Designing a nanobody against the DNA/RNA-binding protein Alba

The starting design is a nanobody, a single antibody domain, modelled against a largely helical face of the DNA/RNA-binding protein Alba. All structures and binding effects described here are computed, and would need experiments to confirm them.

Target sequence: MAENADVIFVGNKPPMSYVLAIITSLSSGKINEITLKARGQAITTAVDVAEITRNRFIKELQVSKIAIGTTEMPPREGENKSRMVSTMEITLTKQV

Starting nanobody sequence: EVQLVESGGGLVQAGGSLRLSCAASGSTSSAFGRGWYRQAPGKQRVVVASIFVGGVIRYSNSVKGRFTISRDNAKNTVYLQMNSLKPEDTAVYYCWLANTYLNDYWGQGTQVTVSS

Residues are numbered sequentially along each chain, not by an antibody scheme. The binder uses all three of its variable loops. In CDR1, F32 rests against a hydrophobic patch formed by the target's M16, V19, L20, I23 and F57. In CDR2, F52, V53 and V56 cover the target's I23, F57, L20 and T24, while R58 forms a salt bridge with the target's E60. In CDR3, W96 meets the target's F57, L102 lies against its M16, I52 and R56, and D104 pairs with its R56. Each trial changes the current lead, the best design so far, and is compared with it.

The first trial is T100V, at a CDR3 threonine that only grazes the target's M16. With this mutation, predicted binding deteriorates sharply, and the variant cannot be placed on the target with confidence. Valine has nearly the shape of threonine but lacks its hydroxyl, and so faint a contact does not explain so large an effect.

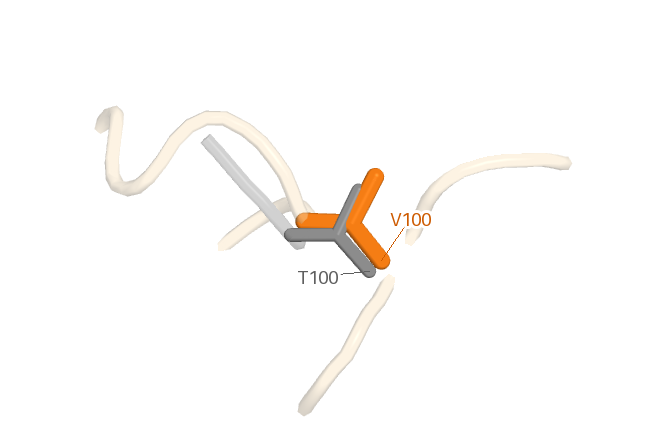
T100V laid onto the earlier design's pose, with the old side chain gray and the new one orange; target residues, blue in the close-ups, are too distant to be drawn here. Throughout, dashed lines are the polar contacts of just the one model drawn; some don't hold up in repeat predictions, and the text doesn't count them.

D104W replaces the binder aspartate that forms a salt bridge with the target's R56. The variant shows a large loss in predicted affinity and has no reliable binding position. Tryptophan removes the negative charge and adds a bulky ring system, either of which could disturb the fit beside the arginine.

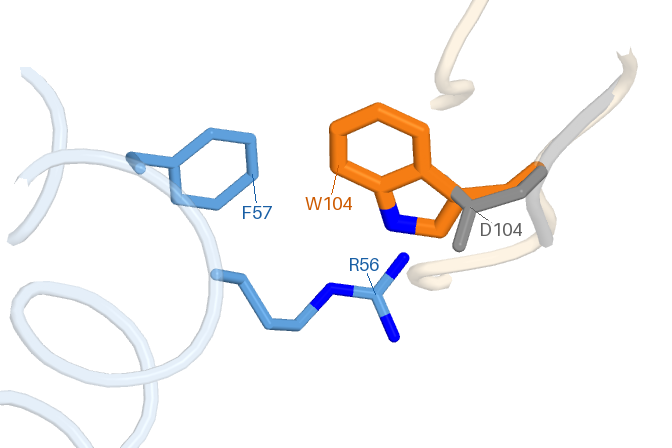
D104W laid onto the earlier design's pose, with the target's R56 and F57.

F32L alters the binder ring that lies against the target's M16, V19, L20, I23 and F57. According to the prediction, it makes the binder much worse at holding the target, and no dependable arrangement of the pair emerges. Leucine is hydrophobic too, but it is smaller and branched, and probably cannot cover the patch as a flat ring does.

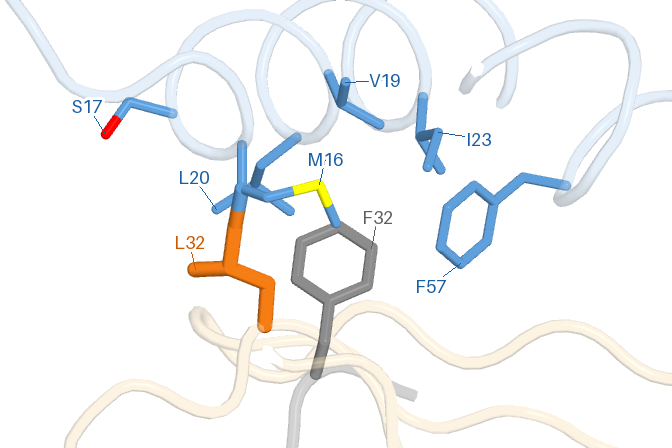
F32L with the target's M16, S17, V19, L20, I23 and F57.

F32W puts a larger aromatic group in place of the same phenylalanine, on the same hydrophobic patch. It leaves the nanobody a far weaker binder in the model, again with its placement uncertain. Taken with the leucine result, this suggests that the site selects for size and shape as well as hydrophobicity.

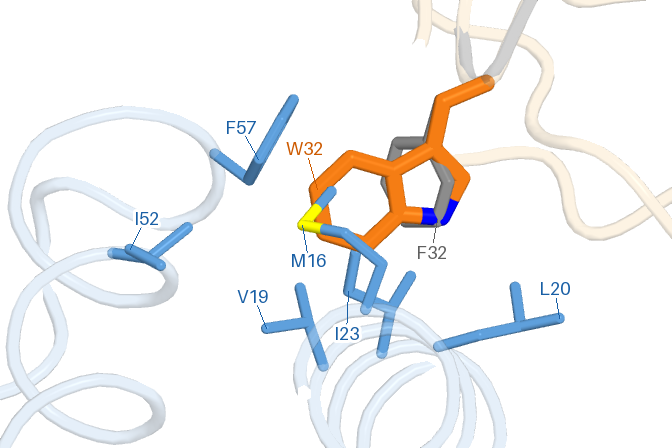
F32W laid onto the earlier design's pose, with the target's M16, V19, L20, I23, I52 and F57.

R58Y changes a binder arginine that touches the target's I58 and pairs with its E60, but also sits near the like charge of its K94. Carrying this mutation, the binder is impaired in predicted binding. The tyrosine lies against the target's I58 and K94 and hydrogen-bonds to E60. Elsewhere, the binder's Y37 gains a hydrogen bond to the backbone of target R56, the backbone of its I57 gains one to target S27, and its V56 reaches target L20. The salt bridge seems to be worth more than these additions and the relief of charge repulsion together.

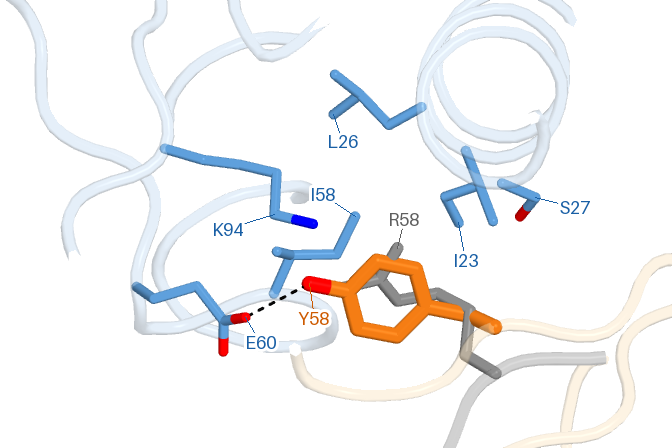
R58Y with the target's I23, L26, S27, I58, E60 and K94.

A98Y enlarges a CDR3 alanine that just brushes the target's R56 and F57. Computed binding deteriorates greatly versus the current lead, and the model finds no convincing way to seat the variant. The space beside these target residues is probably too small for a tyrosine ring.

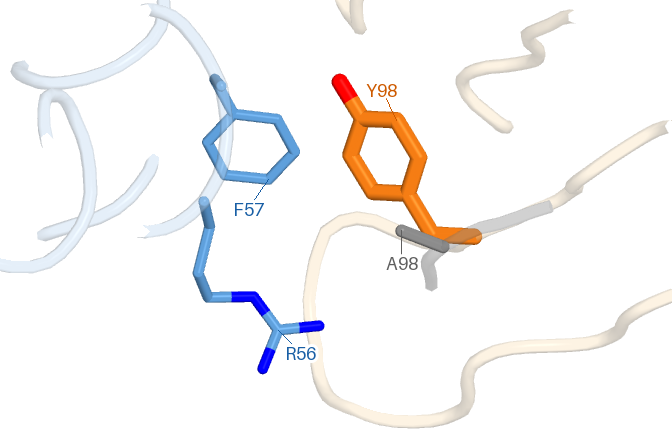
A98Y laid onto the earlier design's pose, with the target's R56 and F57.

V56Y replaces the binder valine that rests on the target's T24. The result is a steep loss in predicted affinity, with no trustworthy picture of the complex. A compact side chain can lie close to the helix here, whereas a long aromatic one may hold the surfaces apart.

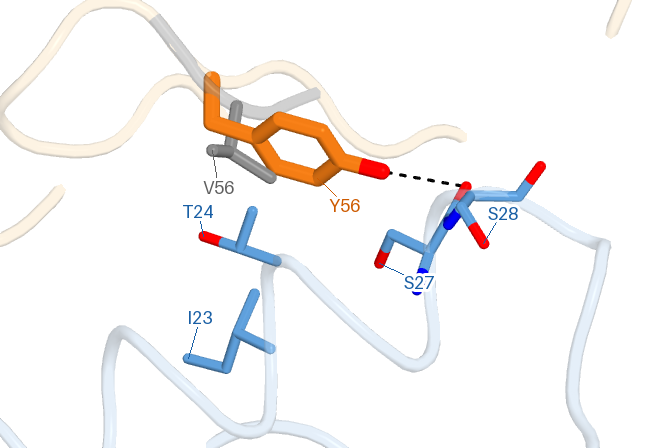
V56Y with the target's I23, T24, S27 and S28.

I57Y changes the next binder residue, an isoleucine in slight contact with the target's S27. The prediction has this variant much worse at holding the target, and leaves its position unresolved. The original contact offers little explanation, though a bulky ring might disturb the way CDR2 is presented.

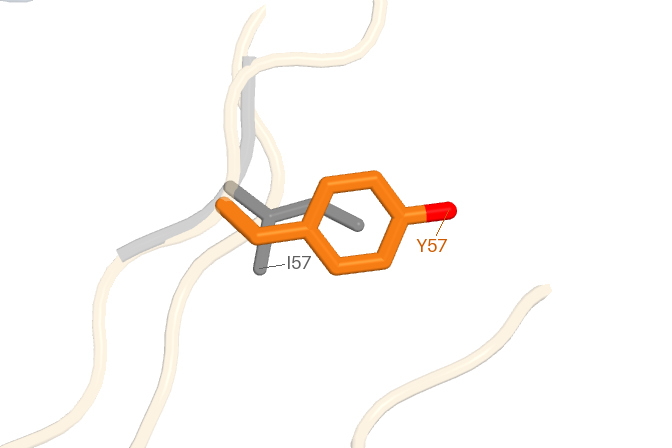
I57Y, with no target residue close enough to be drawn.

A98V returns to the binder alanine at the edge of the target's R56 and F57. It leaves the nanobody a stronger binder by computation, and is carried forward in the new lead. The valine now sits firmly against the target's F57. Its extra methyl groups appear to fill a small gap that alanine leaves open and tyrosine would overfill.

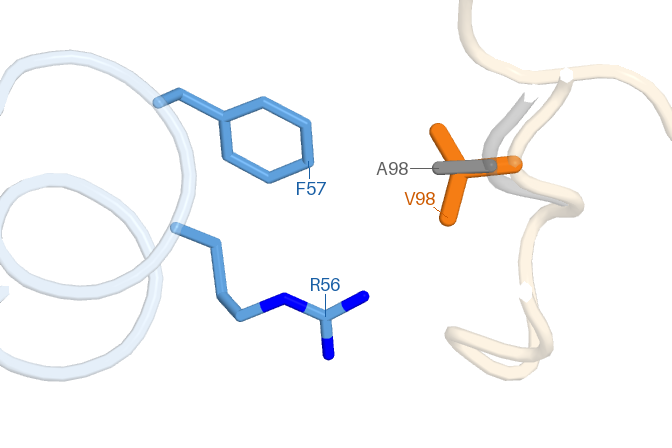
A98V with the target's R56 and F57.

G33A adds a methyl group to a CDR1 glycine that has no consistent contact with the target. Carrying it, the binder is improved in predicted binding, so G33A joins A98V in the current lead. The alanine makes no lasting contact either, and the binder's V56 loses a contact it had with the target's I23. The contacts therefore do not explain the gain. One possibility is that alanine, being less flexible than glycine, steadies the backbone next to the binder's F32.

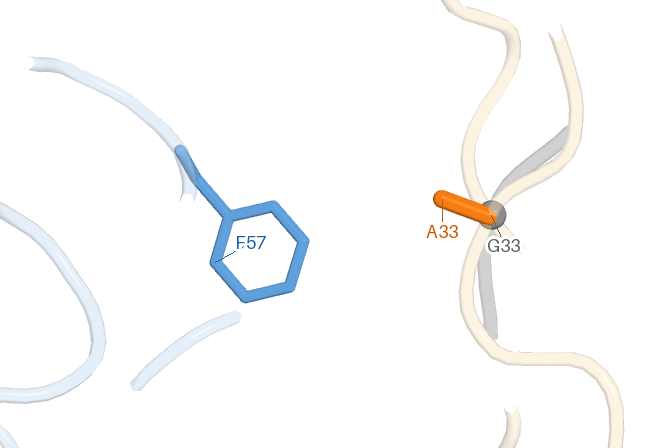
G33A with the target's F57.

T100V is now tried on this lead, where the binder's threonine still only skims the target's M16. Predicted binding holds about steady, and the mutation is not kept. The valine touches M16 just as lightly. Since the same mutation is very costly in the starting design, its computed effect evidently depends on the surrounding sequence, perhaps because the lead is now more securely seated.

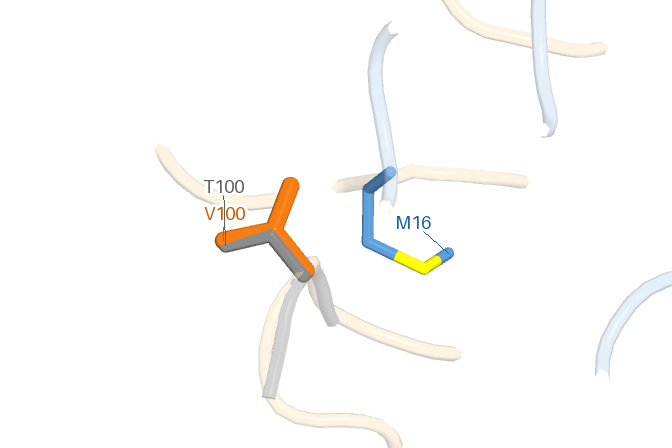
T100V with the target's M16.

F32Y adds a hydroxyl to the binder ring that contacts the target's M16, V19, L20, I23 and F57. This variant shows a loss in computed affinity. The tyrosine forms hydrogen bonds to the target backbone at M16 and L20 and keeps most of the packing, but loses I23. Helix backbone groups are usually hydrogen-bonded already, so the new bonds may not repay the cost of burying a hydroxyl and altering the ring's fit.

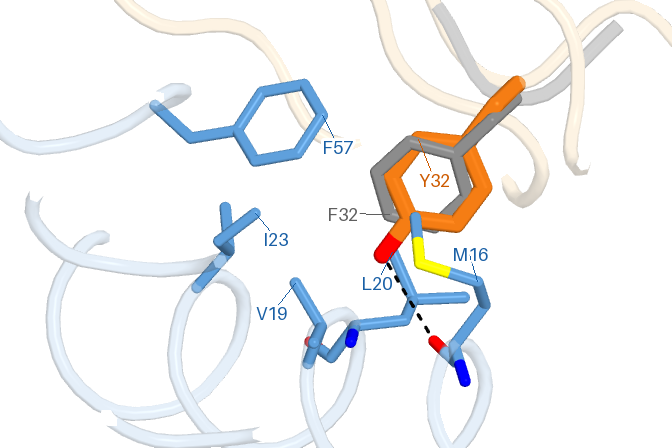
F32Y with the target's M16, V19, L20, I23 and F57.

I57T changes a binder isoleucine that, in the current lead, has no persistent contact with the target. According to the prediction, the binder is no better or worse at holding the target, and the lead keeps its isoleucine. The threonine only grazes the target's S27. Both residues branch at the beta carbon, so threonine may preserve the local structure in a way that tyrosine, tried on the starting design, does not.

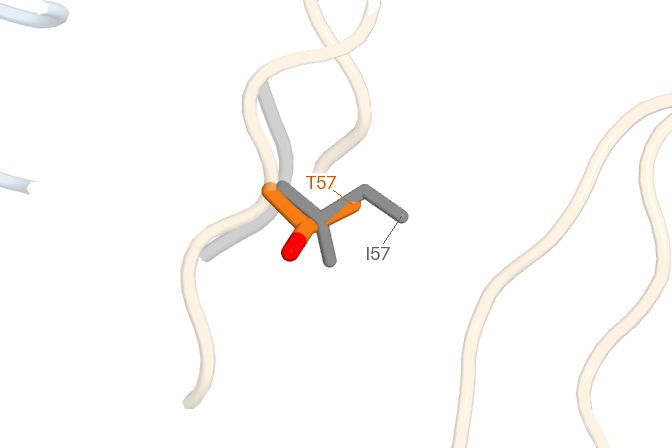
I57T, with no target residue near enough to be drawn.

L102A shortens the CDR3 leucine, which in the current lead spans the target's M16, I52, R56 and F57. It leaves the nanobody a much weaker binder in the prediction. Of those partners, alanine retains only M16, which suggests that the leucine's reach across this hollow matters.

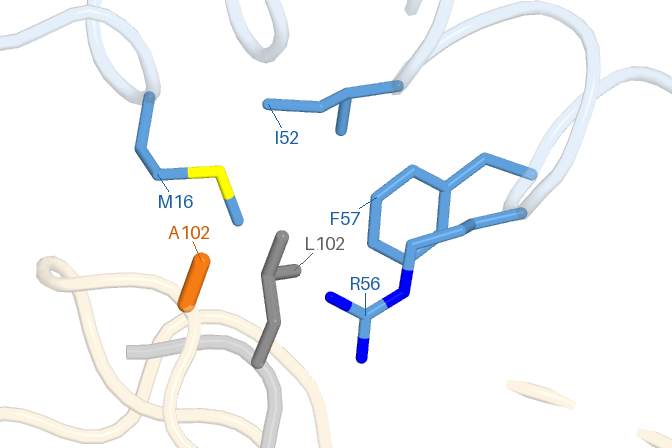
L102A with the target's M16, I52, R56 and F57.

L102F offers a ring to the same target residues that the leucine touches. Carrying it, the binder is severely impaired in modelled binding. The phenylalanine still meets the target's M16, I52 and R56, and its backbone hydrogen-bonds to R56, but the contact with F57 is gone. A rigid, flat ring apparently cannot follow the contours of the hollow as leucine does.

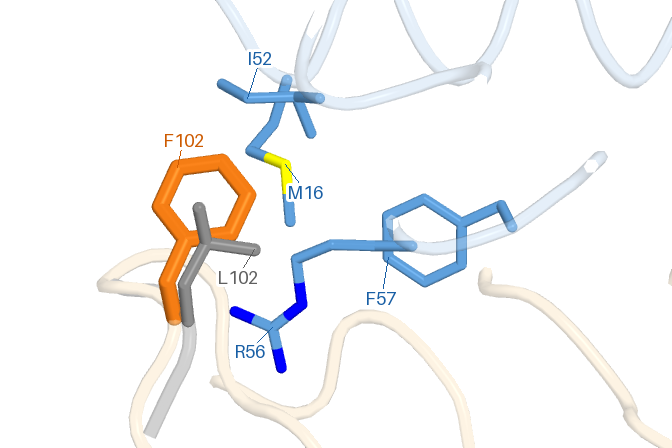
L102F with the target's M16, I52, R56 and F57.

L102T puts a short, polar side chain where the leucine meets the target's M16, I52, R56 and F57. Predicted binding deteriorates versus the current lead, though less than with alanine or phenylalanine. The threonine keeps the contact with M16 and makes a backbone hydrogen bond to R56, which seems a poor exchange for the lost packing.

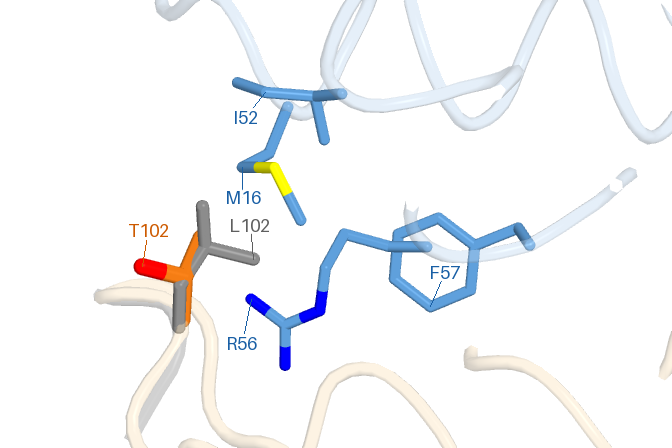
L102T with the target's M16, I52, R56 and F57.

L102V replaces that leucine, with the same target partners, by a shorter hydrophobic residue. The variant shows a loss in predicted affinity. Valine reaches only the target's M16 and fares much like threonine, so insufficient length is a likelier cause than polarity. Every replacement tried here loses the contact with the target's F57.

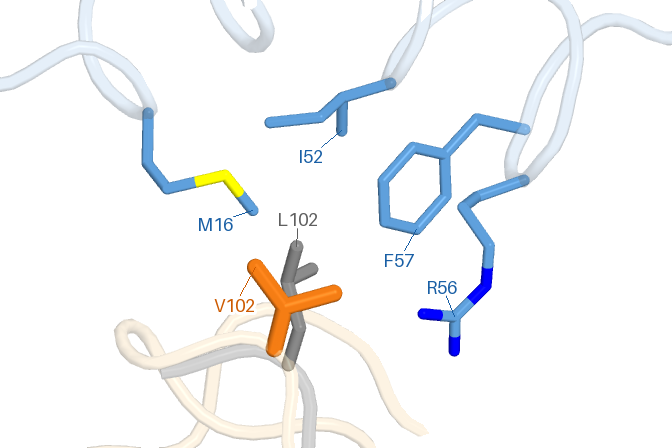
L102V with the target's M16, I52, R56 and F57.

F52N exchanges the binder ring that covers the target's I23 and F57 for a small amide. The prediction makes this variant far worse at holding the target, with no credible bound arrangement. Asparagine probably leaves these nonpolar side chains poorly covered, and they offer it no hydrogen-bond partner.

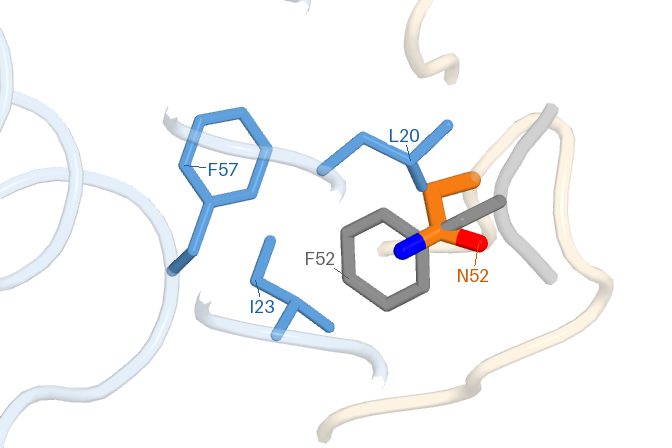
F52N with the target's L20, I23 and F57.

The best design overall is the starting nanobody with G33A and A98V. Its predicted binding is far better than that of the start, although confidence in the modelled interface is only moderate.

Final nanobody sequence: EVQLVESGGGLVQAGGSLRLSCAASGSTSSAFARGWYRQAPGKQRVVVASIFVGGVIRYSNSVKGRFTISRDNAKNTVYLQMNSLKPEDTAVYYCWLVNTYLNDYWGQGTQVTVSS

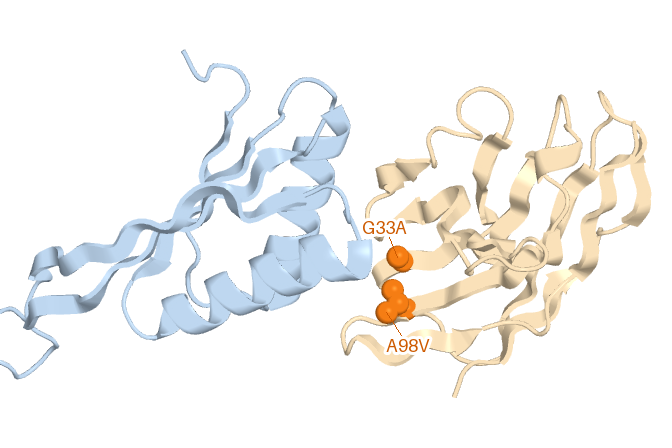
The whole final complex, with the target pale blue, the binder pale orange and the side chains that differ from the start as orange spheres.

Against this face of Alba, the predictions favor a closely fitted hydrophobic core flanked by salt bridges. The binder's F32, F52, V98 and L102 all converge on the target's F57. Position 32 does best with phenylalanine, ahead of leucine, tryptophan and tyrosine, and position 52 prefers its ring to a small polar group. Position 98 suits a compact hydrophobic side chain, and position 102 calls for the length and shape of leucine. The binder's V53, which was not varied, and V56 add contacts with the target's L20 and T24. At the edges, the predictions favor keeping binder R58 opposite target E60 and binder D104 opposite target R56.

Alanine is favored over glycine at binder position 33, despite making no steady contact. The changes to avoid are bulky aromatics at binder positions 56, 57, 98, 102 and 104, shorter side chains at 32, 52 and 102, and new hydrogen bonds gained at the expense of packing or a salt bridge.